Nanobody substitutions against a YolD-like family protein

A tyrosine on one helix of the target, a YolD-like family protein from Kroppenstedtia pulmonis, lay where all three CDRs of the starting nanobody met. The structures were computed, and every effect on binding was a prediction from the modelled interface, not a measurement.

Target sequence: MNLDRFHLSHWKDLSFEERLKALQDLEHHYAKVQGRKPRNVESEKMPGLNYMGYYDPSQDIIKINEDHIKQDDFHYCCVETVIHEGRHAYQEE

Starting nanobody: QVQLQESGGGLVQAGGSLRLSCAASGISSIILAMAWYRQTPGKQRERIAIIYSSGRTDYVDSVKGRFTISRDDAKNTMYLQMNSLIPEDTAVYYCNLYGLSEEDFEEFWGRGTQVTVSS

Predicted complex (target, then binder):
């Protein structure tokens, strides 16, 4: 997978929807590399920037804090959520 | 291969200052963040400061206002300025780097540097 979208210099130029798509593509990629089922990645409005994203086992969905996607300063949190919560979902299979 | 080397630790009297450095080399991953952790004997390693690729920083409450994390991208070096040191700051301080590769999210660690604050 080409990771260029995750360099901050490129990420800054992406729209909200392009960032969400990039995060979905990242989950698909790591699911394939790891031989696991890919999960849908969705945004969720959360009470503040200190709320991290999570895996919702009832919906089988990875949820990203919407404000982390919107702000360039939080692209690390978005990437970390996808990676960490994708593994978390796999471990519960 | 990423290598992290801490320096600047040592013995200092309470109220004093130290500046820690972490030189990074062999970087081939997309760097997302770098951090300082510390560990006292018998306790878990604690992240005390983090600096993201954007330049944003976060601190634990016990060091806010006393410690400042910074980064020099030209030198691939991260710093921790520690002021108003107290004996409770005595610990081994570790440099940490978070990277993204095609295979996984990766963490890299330095060997640690001892900071000792005497009363």
């Amino acid at each position: 997978m080409n990771l260029d979208r995750f360099h901050l210099s490129h990420w800054k130029d992406l729209s909200f929807e392009e960032r969400l798509k990039a995060l979905q593509d990242l989950e698909h990629h790591y699911a394939k590399v790891q031989g696991r089922k890919p999960r849908n990645v969705e945004s969720e409005k959360m009470p503040g920037l200190n709320y991290m994203g999570y895996y919702d086992p009832s919906q089988d969905i990875i949820k990203i804090n919407e404000d982390h996607i919107k702000q360039d300063d939080f692209h690390y949190c978005c990437v970390e959520t996808v990676i960490h919560e994708g593994r978390h979902a796999y471990q519960e299979e | 291969q990423v290598q992290l080397q801490e320096s600047g630790g040592g013995l200092v009297q309470a109220g004093g200052s130290l500046r820690l450095s972490c030189a990074a080399s062999g970087i081939s991953s997309i760097i997302l963040a770098m951090a300082w952790y510390r560990q006292t004997p018998g306790k878990q390693r604690e992240r005390i400061a983090i600096i993201y690729s954007s330049g944003r920083t976060d601190y634990v409450d016990s060091v806010k206002g006393r410690f400042t994390i910074s980064r020099d991208d030209a030198k691939n070096t991260m710093y921790l300025q520690m002021n108003s040191l107290i004996p409770e700051d005595t610990a081994v301080y570790y440099c940490n780097l978070y990277g993204l590769s095609e295979e996984d999210f990766e963490e890299f660690w330095g060997r640690g540097t001892q900071v000792t604050v005497s009363s």

Numbering ran sequentially along each chain, with no antibody scheme. The tyrosine was the target's Tyr76, and the site extended to its N-terminal residues and the helix bearing His29 and Tyr30. All substitutions were in the binder, each mutant being built on and compared with the running best, initially the starting design.

I30V+F105V performed about as well as the starting design in silico and was not kept. In CDR1, Val30 held the target's Phe6 and His7 but lost Leu3; in CDR3, Val105 held the target's Ile83 but lost Tyr76. Smaller hydrophobic side chains apparently sufficed.

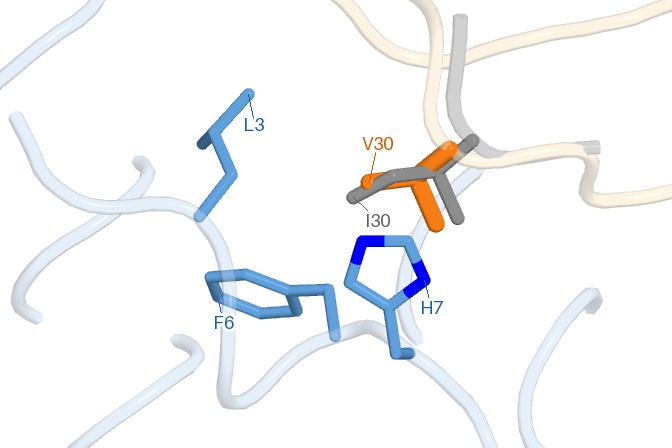
I30V beside target Leu3, Phe6 and His7, with the old side chain gray, the new one orange and target residues blue. Only one of the repeated predictions is pictured each time, with dashes for its possible hydrogen bonds; some don't hold up in repeat predictions, and the text doesn't count them.

L32S+L100R underperformed badly in silico. CDR1 Leu32 had rested against the target's His75, Tyr76 and Val79, and CDR3 Leu100 against its Phe6, Tyr30 and Val79. The mutant could not be placed reliably. Polar groups probably suited this hydrophobic surface poorly, although neither substitution was tested alone.

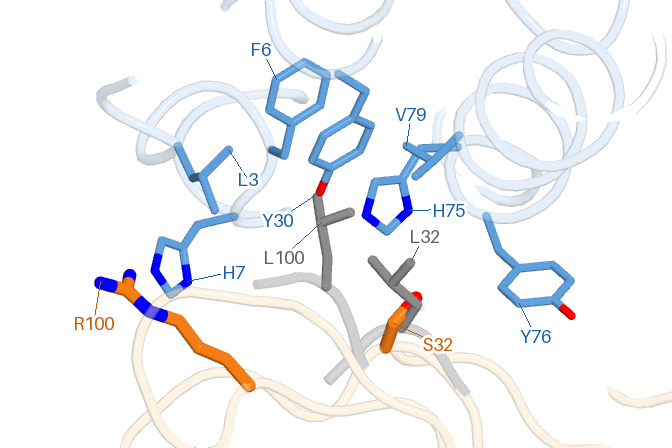
L32S+L100R laid onto the earlier design's pose, with target Phe6, Tyr30, His75, Tyr76 and Val79.

E103R left predicted binding essentially unchanged and was dropped. CDR3 Glu103 had only grazed the target's Tyr30 and Val33, and arginine merely added a glancing approach to Gln34. The position seemed too peripheral for a charge reversal to matter.

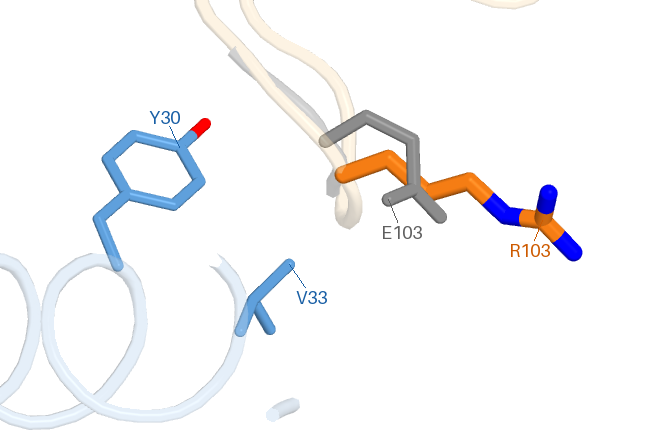
E103R beside target Tyr30 and Val33.

L32I was predicted to bind more weakly. Leucine's contacts with the target's His75, Tyr76 and Val79 gave way to an uncertain binding arrangement. Isoleucine is similarly hydrophobic but branches closer to the backbone, so shape probably mattered here.

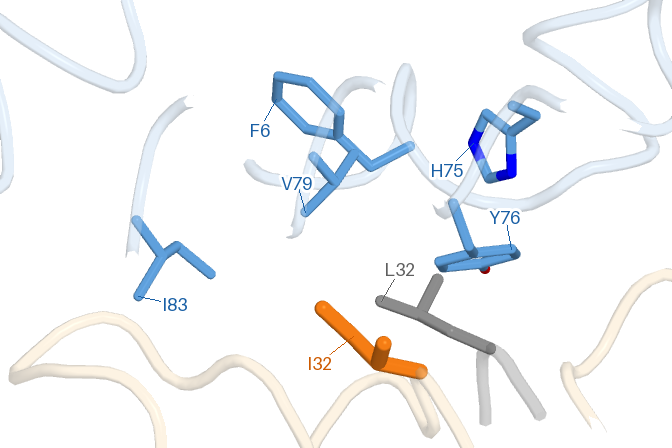
L32I with target His75, Tyr76 and Val79.

Y52P came out level with the running best in silico and was not adopted. Proline preserved this CDR2 position's contact with the target's Tyr76. Binder Ile50 gained a contact with Tyr76 while Phe105 lost one, and binder Arg56 formed a salt bridge with the target's Asp73. These shifts may have offset the loss of the aromatic ring.

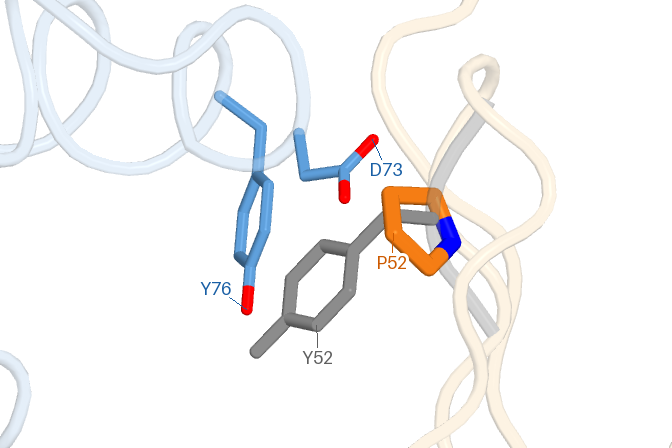
Y52P with target Asp73 and Tyr76.

E102L+D104G outperformed the starting design in silico and became the running best. Like the glutamate before it, CDR3 Leu102 contacted the target's Leu3 and made a backbone hydrogen bond to His29, but it also lay against Met1 and His29. Gly104 gave up a salt bridge to the target's Arg87 and only brushed Tyr30, while binder Leu32 lost the target's Val79. Added hydrophobic contact plausibly outweighed these losses, but this mutant could not apportion the credit.

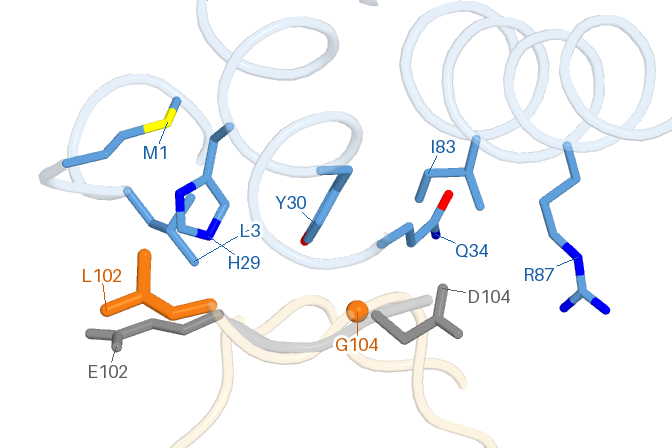
E102L+D104G with target Met1, Leu3, His29, Tyr30 and Arg87.

L102S underperformed the running best in silico. Serine retained the backbone hydrogen bond to the target's His29 but lost leucine's packing against Met1, Leu3 and His29. That pointed to a contribution from the hydrophobic side chain itself.

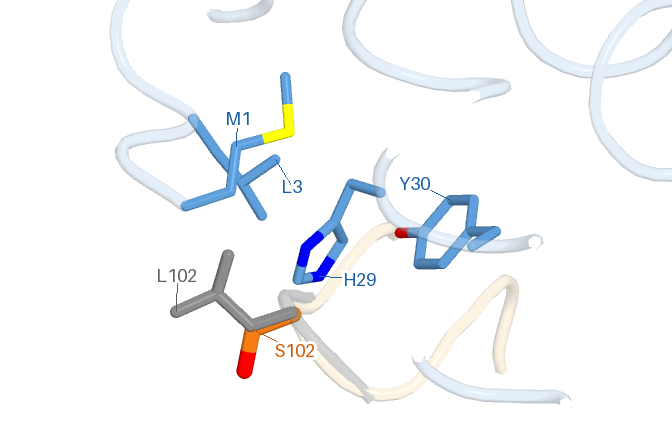
L102S with target Met1, Leu3 and His29.

For S54M, the prediction was weaker binding. CDR2 Ser54 had contacted the target's Asp73; methionine also reached Leu8 and Asp72, and binder Leu32 regained the target's His75. The extra contacts did not explain the result, though a long nonpolar chain may have been poorly suited to two aspartates.

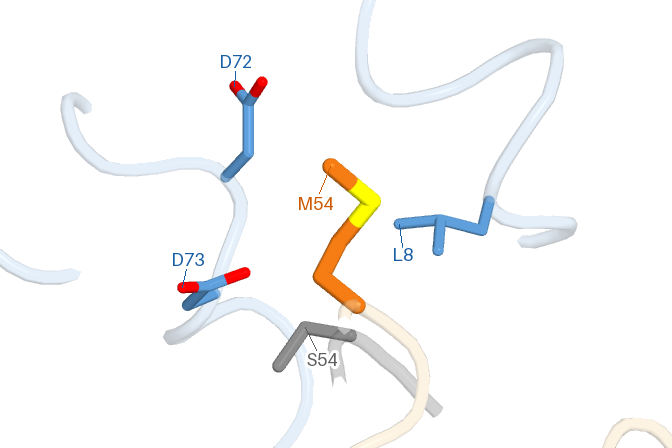
S54M with target Leu8, Asp72 and Asp73.

Y52H was also predicted to bind more weakly. Histidine still met the target's Tyr76, and binder Leu100 picked up the target's Leu3, so the contacts offered no clear cause. Since proline had been tolerated, the polarity of the imidazole was a likelier problem than its smaller size.

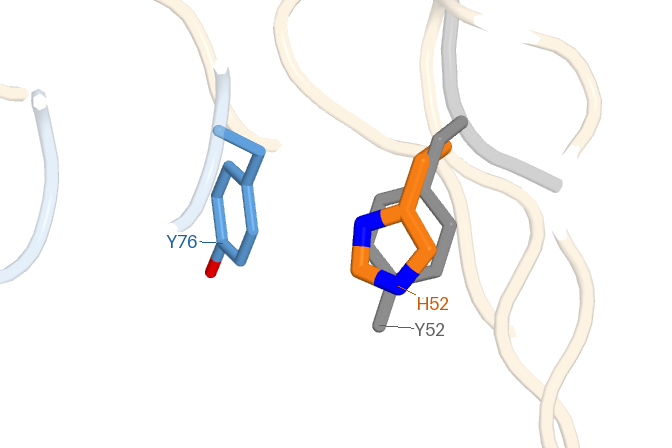
Y52H beside target Tyr76.

Y98K was predicted to bind more tightly and became the running best. By this stage CDR3 Tyr98 only skimmed the target's Tyr76, whereas lysine settled against it. A flexible chain may have fitted the ring better, perhaps with a cation–π attraction, though that remained an inference.

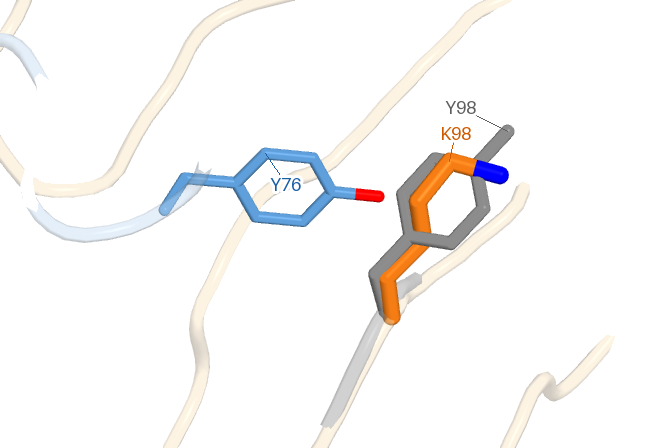
Y98K beside target Tyr76.

L32E+K98R fell far below the running best in silico. Both original binder residues had leaned on the target's Tyr76, and no dependable arrangement emerged for the mutant. Burying a carboxylate at position 32 was a plausible cause, given that even isoleucine had fared poorly there, but arginine's share was unknown.

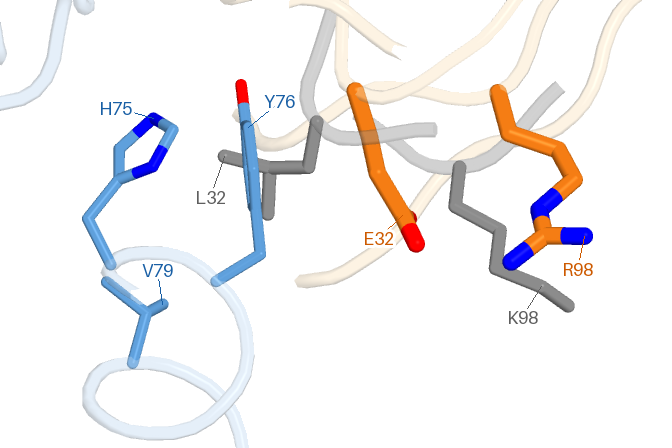
L32E+K98R with target His75, Tyr76 and Val79.

L32I+R56K was predicted to bind much more weakly. Ile32 still touched the target's Tyr76. In CDR2, Lys56 kept the contact with the target's Phe74 but lacked arginine's hydrogen bond to the Asp73 backbone. Binder Leu100 gained the target's Leu3, and Leu102 lost Met1. L32I had already underperformed alone, so the decline could not be assigned to lysine.

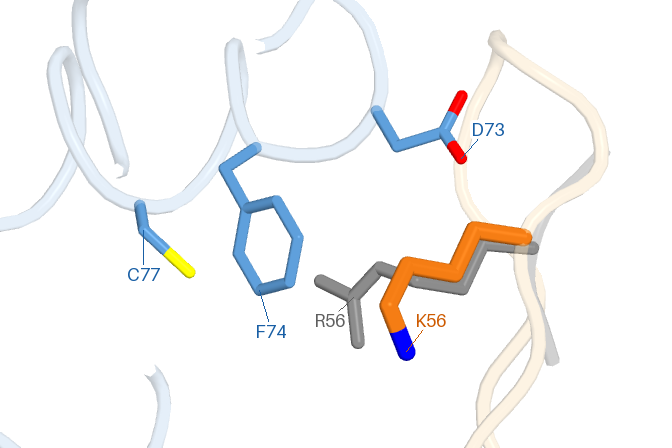
The R56K substitution with target Asp73, Phe74 and Cys77.

R56Y outperformed the running best in silico and replaced it. Tyrosine also gave up the hydrogen bond to the target's Asp73 backbone, but lay against both Asp73 and Phe74. Binder Leu32, Ile50 and Tyr52 gained contacts with the target's Val79, Tyr76 and Phe74, respectively. The ring seemed to seat CDR2 more snugly on this target loop, making the hydrogen bond dispensable.

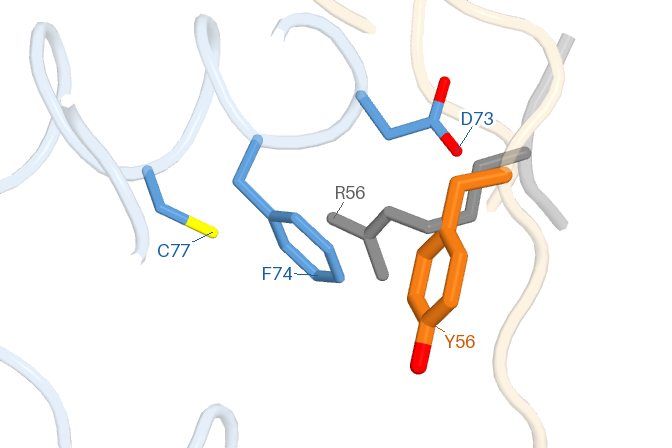
R56Y with target Asp73, Phe74 and Cys77.

Y52K+S53T underperformed by a wide margin in silico. Binder Tyr52 had spanned the target's Phe74, Tyr76 and Cys77; lysine kept only Tyr76, and binder Ile50 lost its contact with that ring. Thr53, like serine, stayed at the fringe of the target's Leu8 and His75. The lost packing suggested lysine as the main cause, without isolating it.

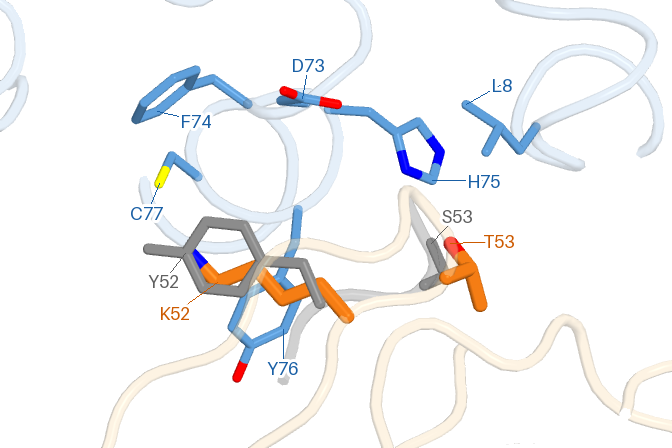
Y52K+S53T with target Leu8, Phe74, His75, Tyr76 and Cys77.

L102E, which restored the starting residue, was predicted to bind more weakly. The backbone hydrogen bond to the target's His29 survived, but the contacts with Met1 and Leu3 disappeared. As with serine, a polar side chain seemed a poor partner for them. This reversion supported leucine's role in the earlier paired gain.

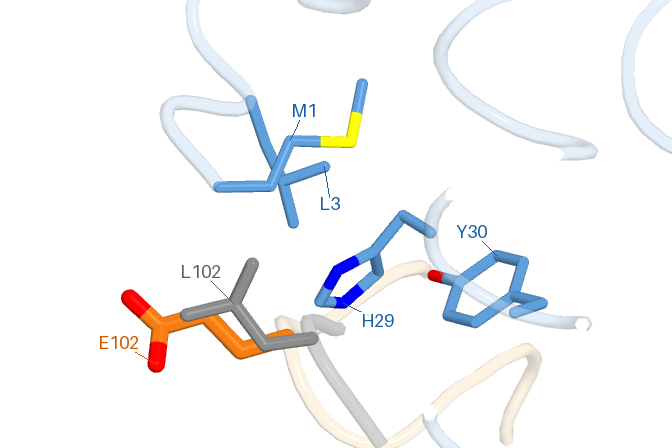
L102E with target Met1, Leu3 and His29.

With I30S+G104L, binding was predicted to be far weaker. Binder Ile30 had covered the target's Leu3, Phe6 and His7, while Gly104 sat just at the edge of its Tyr30. The mutant's placement was unreliable. Serine may have removed hydrophobic cover that valine had partly preserved, or leucine may have strained CDR3; the two effects were not separated.

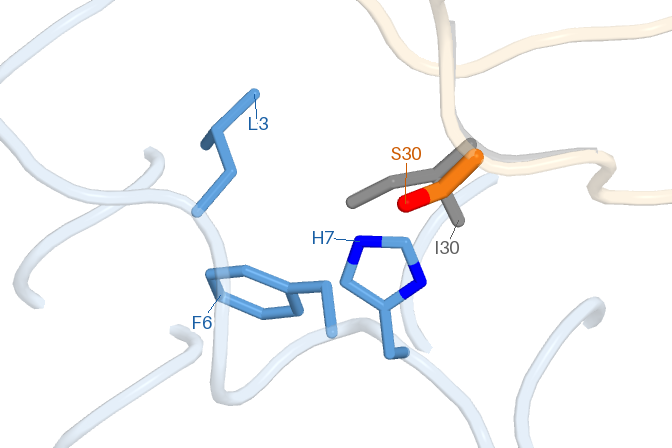
The I30S substitution laid onto the earlier design's pose, with target Leu3, Phe6 and His7.

Y52F matched the running best in silico and was not carried forward. Phenylalanine reproduced tyrosine's contacts with the target's Phe74, Tyr76 and Cys77. The hydroxyl therefore appeared to add little, consistent with a position that mainly supplied nonpolar surface.

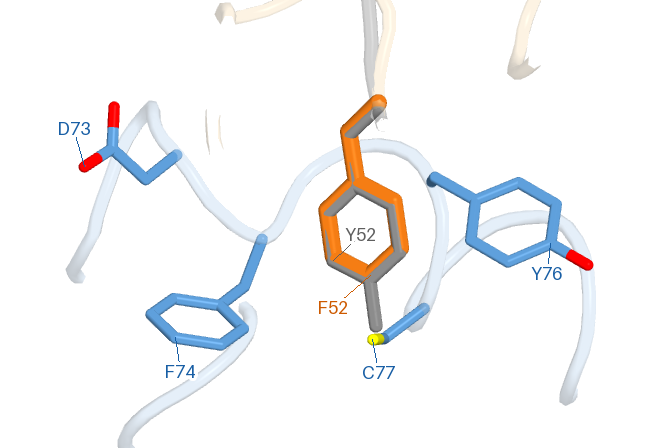
Y52F with target Phe74, Tyr76 and Cys77.

I50W underperformed in silico. Ile50, in CDR2, had rested against the target's Tyr76, whereas tryptophan made no stable contact with the target, although binder Leu100 gained the target's Leu3. The indole was probably too bulky for the space isoleucine had filled.

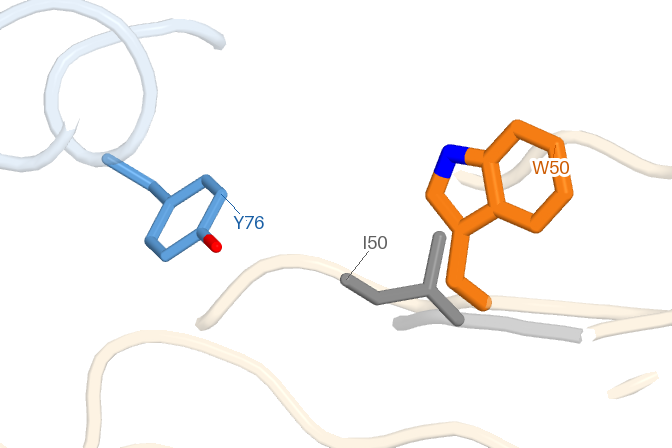
I50W beside target Tyr76.

The best design overall carried R56Y+Y98K+E102L+D104G. It was predicted to bind far more tightly than the starting nanobody, and its interface was modelled with confidence.

Final nanobody: QVQLQESGGGLVQAGGSLRLSCAASGISSIILAMAWYRQTPGKQRERIAIIYSSGYTDYVDSVKGRFTISRDDAKNTMYLQMNSLIPEDTAVYYCNLKGLSLEGFEEFWGRGTQVTVSS

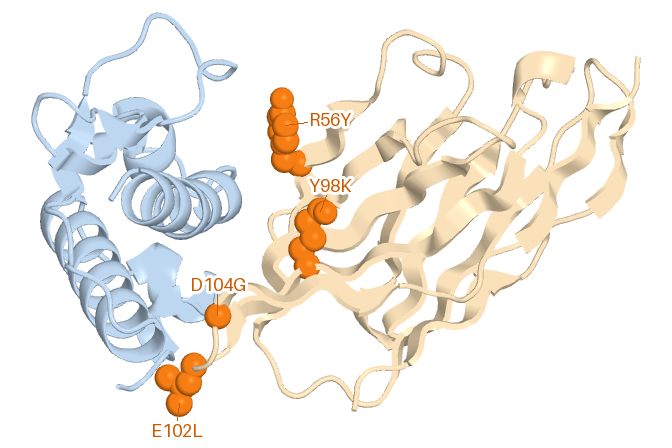
The whole final complex, with the target pale blue, the binder pale orange and side chains that differ from the start as orange spheres.

The predictions favored a close, largely nonpolar fit around the target's Tyr76, supplied by binder Leu32, Ala33, Ile50, Tyr52, Lys98 and Phe105. They preferred leucine to isoleucine at 32, isoleucine to tryptophan at 50 and lysine to tyrosine at 98. Position 52 accepted tyrosine or phenylalanine, and proline in the starting background. Against the target's Asp73 and Phe74, they favored tyrosine at 56, with a small serine at 54 hydrogen bonding to the Asp73 backbone.

Near the target's N terminus, the predictions favored leucine at binder position 102, covering Met1 and Leu3. Binder Ile30 and Leu100 added hydrophobic contact with the target's Phe6, and the backbones of Ser101 and Leu102 hydrogen bonded to the target's Tyr30 and His29. Charge at 103 mattered little, and the best design did without the salt bridge from 104. The predictions argued against extra bulk at 50 or 54, histidine at 52 and polar residues at 102. Polar or charged residues at 30, 32 and 100, and lysine at 52, also looked best avoided, although that evidence came only from paired substitutions.